# A minibinder against geranyltranstransferase

The target was geranyltranstransferase (farnesyldiphosphate synthase) from Bacillales.

Target sequence: MTNLPMNKLIDEVNNELSVAINKSVMDTQLEESMLYSLNAGGKRIRPVLLLLTLDSLNTEYELGMKSAIALEMIHTYSLIHDDLPAMDNDDYRRGKLTNHKVYGEWTAILAGDALLTKAFELISSDDRLTDEVKIKVLQRLSIASGPCWNGRRSNVRYAKRRPTN

Starting binder sequence: MSKDPEAAAEMALDLVINPWSDFSESYKEIGELSREIMHLAEDDDEDDDDDDEDEDEEEEEDLEEFFQEYAKKVRKAFKNEEK

Folding the sequences together gives this model.
């Protein structure tokens, strides 16, 4: 079996991300903000790794496409929110202005919320997965992005705010 | 030999989402490589935006090499688990 070209996977991920966002009739500014941060994403390391793992396990990797782009959306949501003034207060990421510097803080907050929520919509609506697989994927992603993950983000900010002795 | 796509999906998700998890001995090296690849993702977040195109090509070739090594190890471990 030949190795799967990484550029092909990257292109498929980029297309699927665009399709998932562009079918909405929601607020144009919010849609632009979500795509701004998604398109600023670089090498798609996380979704490509998932698809490649499935291929390497002799599983049709396209079965994991919705899960792969959901993972990228969750990653992007966390970056948008981490950059906010109340969090790391960063003006730049990867040499580009952070989302809230382009679209404002409340739009950036909502864009992160929308990306996180859309990720779970994509998996729960994936007609290529059995219900049992959907539940397991949703469980793993919600645990990975839930209180344990957000608790670590909170602890890091709490430690930064504490006065040095 | 593996006819269980559900088990494959769980393994793929664990390797990507939580590479620090305890894995069977056959998959421990794969978890370590996944963590290395994730560190490359974090470095990409902090890259300078200089205009040195040769460095960009080298980074892409290095990343593809890591992905190919990852795929090779996953296939080897999967074959061993079928026994």

All structures and effects on binding described here were computed, so they are plausible estimates rather than measurements.

## Binder helices around target L49, L57 and R140

As far as predicted binding went, V16A with M38I was neutral, and the starting design remained the baseline. On binder helix 1, A16 still reached target L49 and L50, as valine had. On helix 2, position 38 exchanged its contact with target R46 for one with L49, while binder E42 gained a salt bridge to R46 and binder E59 lost one to target K43. These trades may have cancelled out.

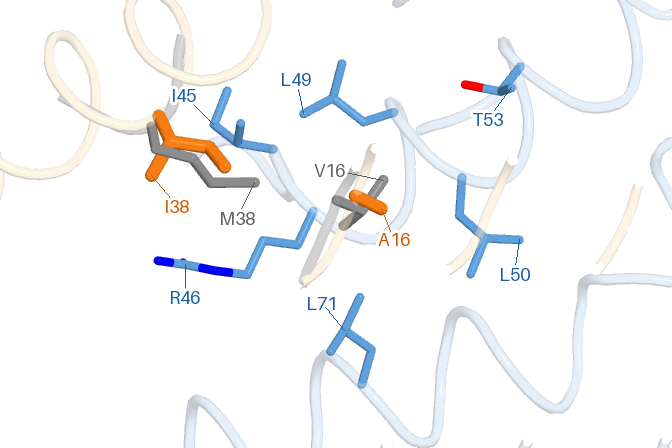
V16A and M38I near target R46, L49 and L50, with old side chains in gray, new ones in orange and target residues in blue. The close-ups each come from a single predicted structure, whose polar contacts are dashed; the description keeps to bonds found in a majority of the models.

The takeaway for Y27E with Y70E was that predicted binding deteriorated sharply, and the mutant was dropped. Binder Y70, on helix 3, had rested against target L49 and T53 and hydrogen-bonded to T53, whereas Y27, on helix 2, had only grazed target L57. The mutant could not be placed reliably on the target, so its contacts were unknown. Replacing the ring at 70 with a charge beside a leucine was the likelier cause, although Y27E could also have disturbed the binder's fold.

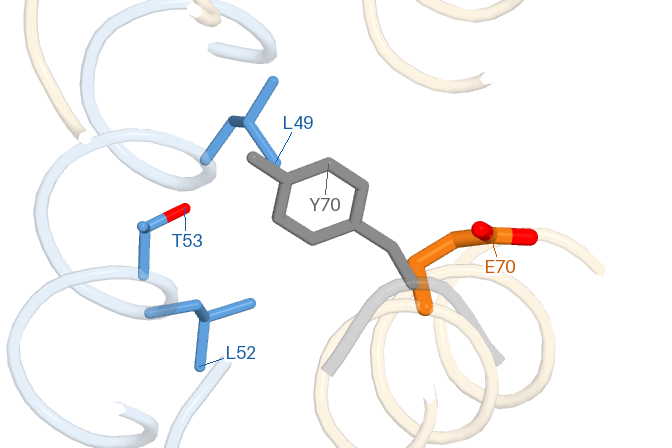
Y70E with target L49, L52 and T53.

For D14R with S34N, the predicted change in binding was essentially none, so the baseline stood. On binder helix 1, D14 had formed a salt bridge with target R140; R14 lay against that arginine despite their like charges. On helix 2, N34 made fuller contact with target L49 than serine had. Either the salt bridge contributed little or the added packing made up for it.

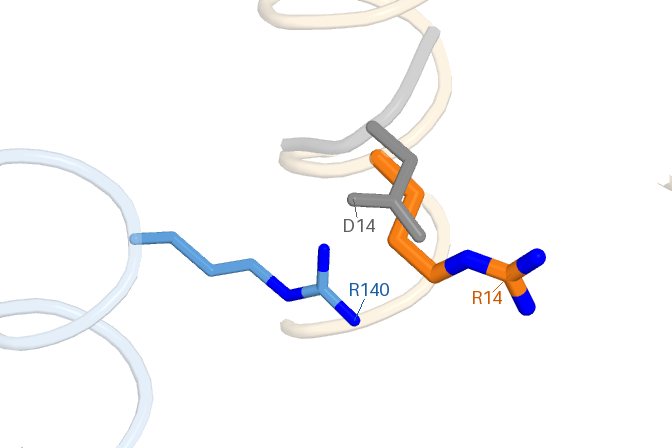
D14R beside target R140.

A8K with F67L was predicted to be an improvement and became the baseline. On binder helix 1, K8 kept alanine's contact with target L57 and added a hydrogen bond to its backbone. Lysine suits such a site because its carbon chain can lie along a leucine while its amine reaches a carbonyl. On helix 3, L67 retained target M6, I45 and L52 but gave up V48 and L49, and binder I37 gained contact with target I45. The smaller side chain may have let the helices settle differently, but neither substitution was tested alone.

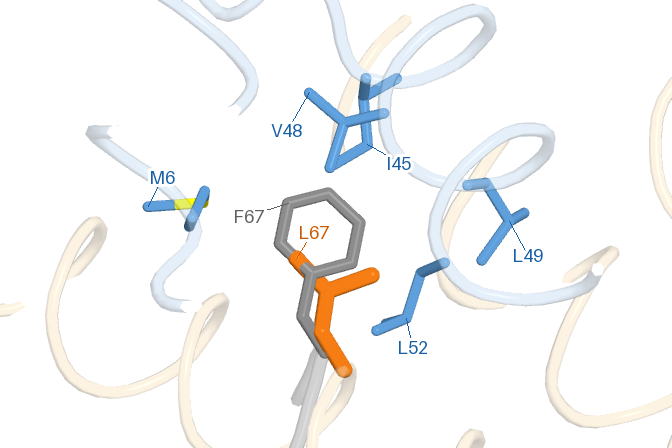
F67L among target M6, I45, V48, L49 and L52.

## The surface around target I45, R46 and L50

In terms of modelled binding, L13Q with L63V was detrimental and was not kept. Binder L13, on helix 1, had touched target L50, V137 and R140. Glutamine kept the first two and hydrogen-bonded to target S67, but brought a polar amide into largely hydrophobic surroundings. On helix 3, shortening L63 to valine removed contacts with target M6 and K43, leaving only I45. The binder also shifted, and its I37 and L67 both came off target I45. The new hydrogen bond apparently could not repay the lost packing.

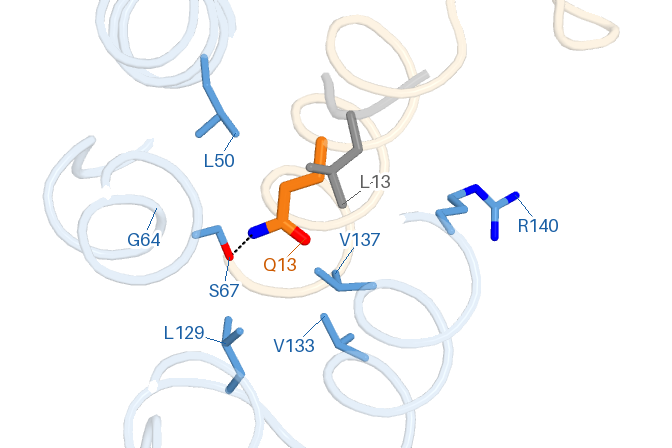
L13Q near target L50, S67, V137 and R140.

The upshot of V16A with N18Y was that predicted binding held steady, leaving the baseline unchanged. Binder V16 had touched target R46, L49 and L50 in this baseline, and alanine reached only L50. In the loop after helix 1, N18 had skimmed target R140 and W149, while Y18 settled against A144. A loss at one position may have offset a gain at the other.

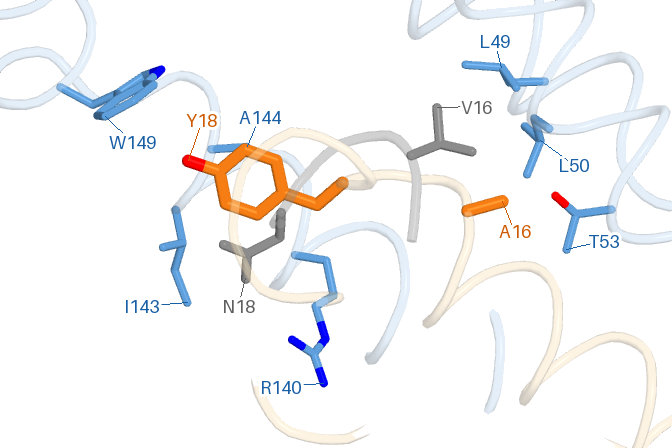
V16A and N18Y with target L49, L50, R140, A144 and W149.

The computed change in binding for E42D was negligible, and it was not carried forward. Binder E42, on helix 2, had formed salt bridges with target R46 and R153. The shorter aspartate kept only the one to R46, which suggested that the second bridge added little.

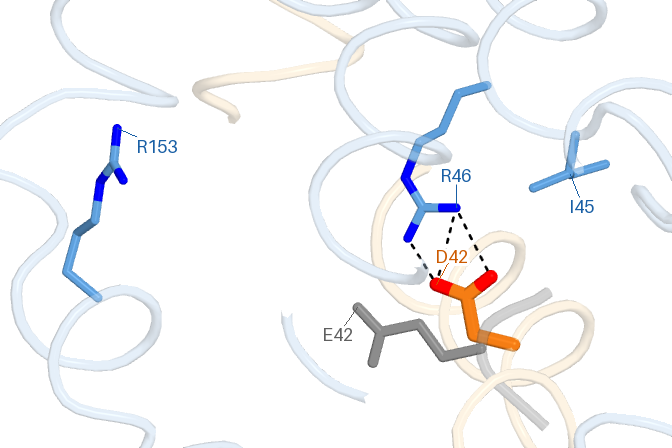
E42D beside target R46 and R153.

## Binder helix 3 against target M6 and L57

F78Y was likely an improvement, according to the prediction, and it joined A8K and F67L in the baseline. Near the end of binder helix 3, F78 had touched target L57; tyrosine preserved that contact and also reached target N58. As a lone substitution, it could be credited with the gain. A ring with a polar tip plausibly suited this boundary between a leucine and a polar loop residue, although no new hydrogen bond appeared.

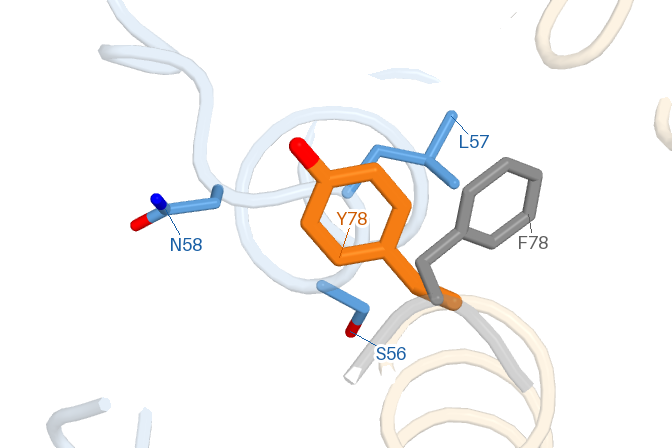
F78Y next to target S56, L57 and N58.

As far as predicted binding was concerned, E59Q with L63I was harmful, and the baseline was retained. Both positions lay on binder helix 3. Q59 lost glutamate's salt bridge to target K43 and found no lasting partner. I63 kept target K43 and I45 but lost M6, as did binder E60 and E64. The same salt bridge had vanished without apparent cost in the V16A/M38I mutant, so the loss of target M6 seemed the better explanation.

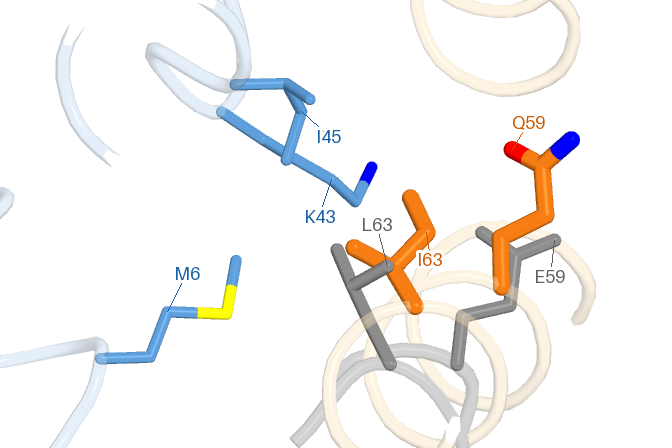
L63I and E59Q with target M6, K43 and I45.

The takeaway for L63I with Y78M was that modelled binding deteriorated, so neither was kept. Binder M78 still reached target L57 and N58, though without an aromatic ring. Binder I63 again lost target M6, and binder I37 came off target I45. All three mutants with valine or isoleucine at 63 had thus lost that position's M6 contact and fared worse. Leucine, which branches farther from the backbone, probably fitted better, but each mutant carried a second substitution.

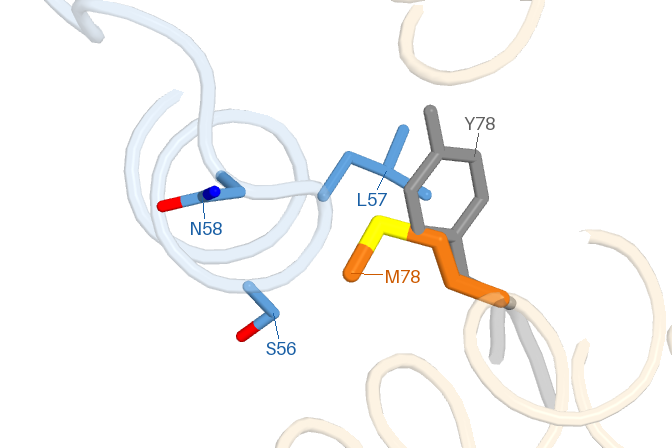
Y78M beside target S56, L57 and N58.

## The binder's acidic loop and helix 1

For D47L, the expected change in binding was about nil, and aspartate stayed. In the acidic loop after binder helix 2, D47 had only brushed target R94, while leucine made firmer contact with it. Packing between two loops, both probably exposed and mobile, may have been worth little.

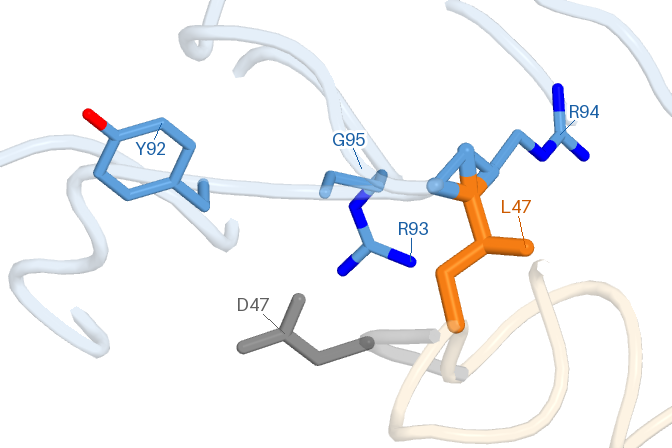
D47L near target Y92, R93 and R94.

A9P with A12G was predicted to be a setback and was discarded. On binder helix 1, P9 made closer contact with target V133 than alanine had. However, A12 had nestled against target T53 and L54, and glycine left only glancing contacts there. Binder K8 also lost its hydrogen bond to the target L57 backbone. Proline and glycine both tend to destabilize helices, so a weaker helix could have compounded the missing methyl group.

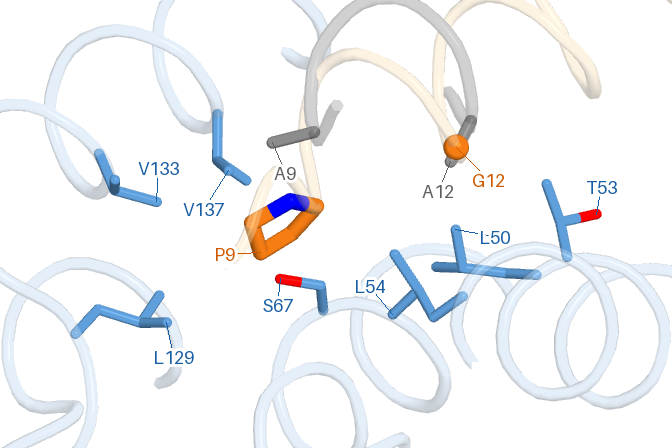
A12G and A9P with target L50, T53, L54 and V133.

For predicted binding to the target, E10L with E46D was beneficial, and both entered the baseline. On binder helix 1, E10 had lain against target K136 and R140, forming a salt bridge with K136. Leucine gave up the bridge, kept both packing contacts and added target V133 and V137. Nearby, binder E6 gained a hydrogen bond to the target T130 backbone, and binder L13 reached target L71. Loop position 46 merely traded a faint contact with target R94 for one with K160. Covering the two valines was the likely source of the gain, although E10L was not tested alone.

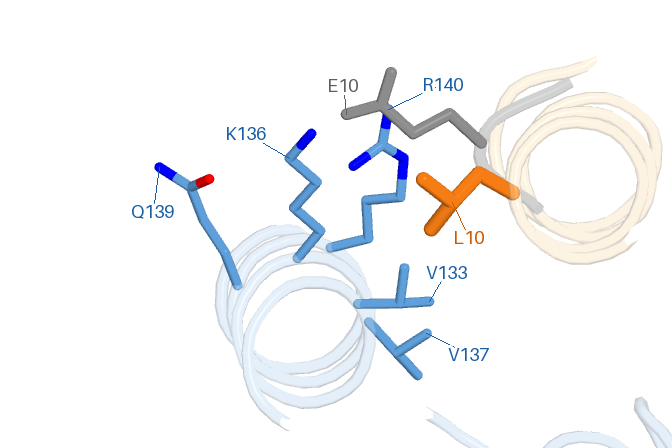
E10L among target V133, K136, V137 and R140.

## Contacts with target T53 and R140

The upshot of V74I was that computed binding held steady, and valine was retained. On binder helix 3, isoleucine kept valine's contacts with target S56 and L57 and added T53. The site evidently had room for a larger side chain, but the extra contact brought no clear benefit.

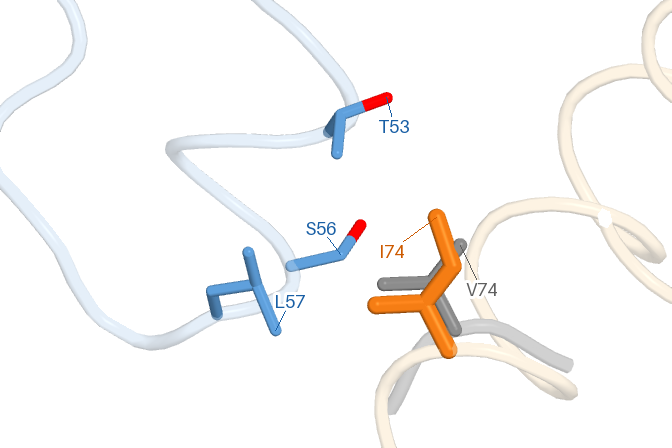
V74I against target T53, S56 and L57.

The predicted change in binding for D14M with P19S was a large decrease, and the baseline stood. Binder M14 still lay against target R140 but lost aspartate's salt bridge. In the following loop, P19 had made no consistent target contact, whereas S19 hydrogen-bonded to R140 and binder D22 formed a salt bridge with it. Meanwhile, binder L10 lost target V133 and R140, and binder E6 lost a hydrogen bond to target T130.

D14R had been tolerated in an earlier background, so losing the charge at 14 was an incomplete explanation. Removing proline may have loosened the loop and drawn target R140 away from binder L10, but the two substitutions could not be separated.

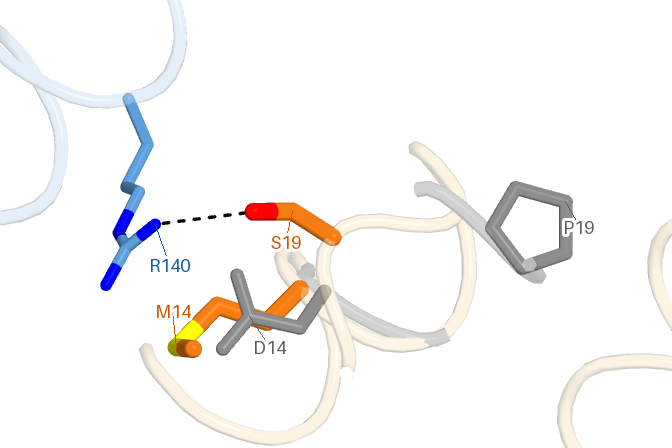
D14M and P19S beside target R140.

## The whole interface

The best design carried A8K, E10L, E46D, F67L and F78Y. It was predicted to bind far better than the starting design, and its interface was modelled with confidence.

Final binder sequence: MSKDPEAKALMALDLVINPWSDFSESYKEIGELSREIMHLAEDDDDDDDDDDEDEDEEEEEDLEEFLQEYAKKVRKAYKNEEK

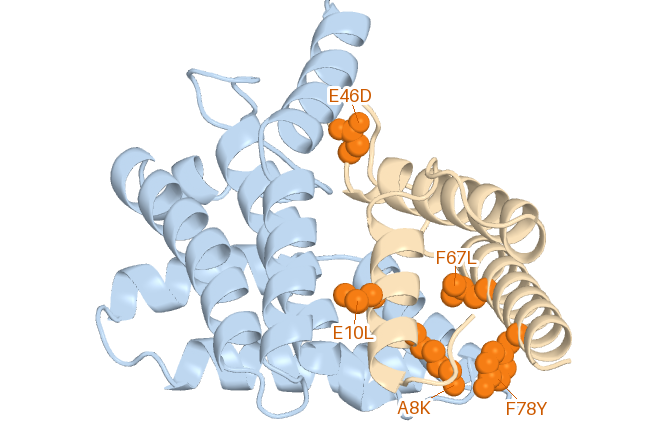
The final complex, with the target in pale blue, the binder in pale orange and side chains that differ from the start as orange spheres.

The predictions favored a mostly hydrophobic face built from binder helices 1 and 3. On helix 1, this meant leucine at 10 over target V133 and V137, alanine at 12 against target T53 and L54, and leucine at 13 between target L50 and V137. On helix 3, it meant leucines at 63 and 67 reaching target M6 and I45, and tyrosine at 70 against target L49 and T53. Around target L57, the favored side chains combined a nonpolar body with a polar tip: lysine at 8 and tyrosine at 78. Only the tyrosine at 78 was shown to help on its own; the other preferences were inferred from paired substitutions.

The predictions disfavored mutants with polar or charged replacements at binder 13 or 70, valine or isoleucine at 63, helix-breaking residues at 9 and 12, or the joint loss of D14 and P19. Trimming binder positions 16 or 42, or adding contact at 47 or 74, made little difference. Overall, they favored intact helices and well-fitted cover of the target's hydrophobic residues over any single salt bridge.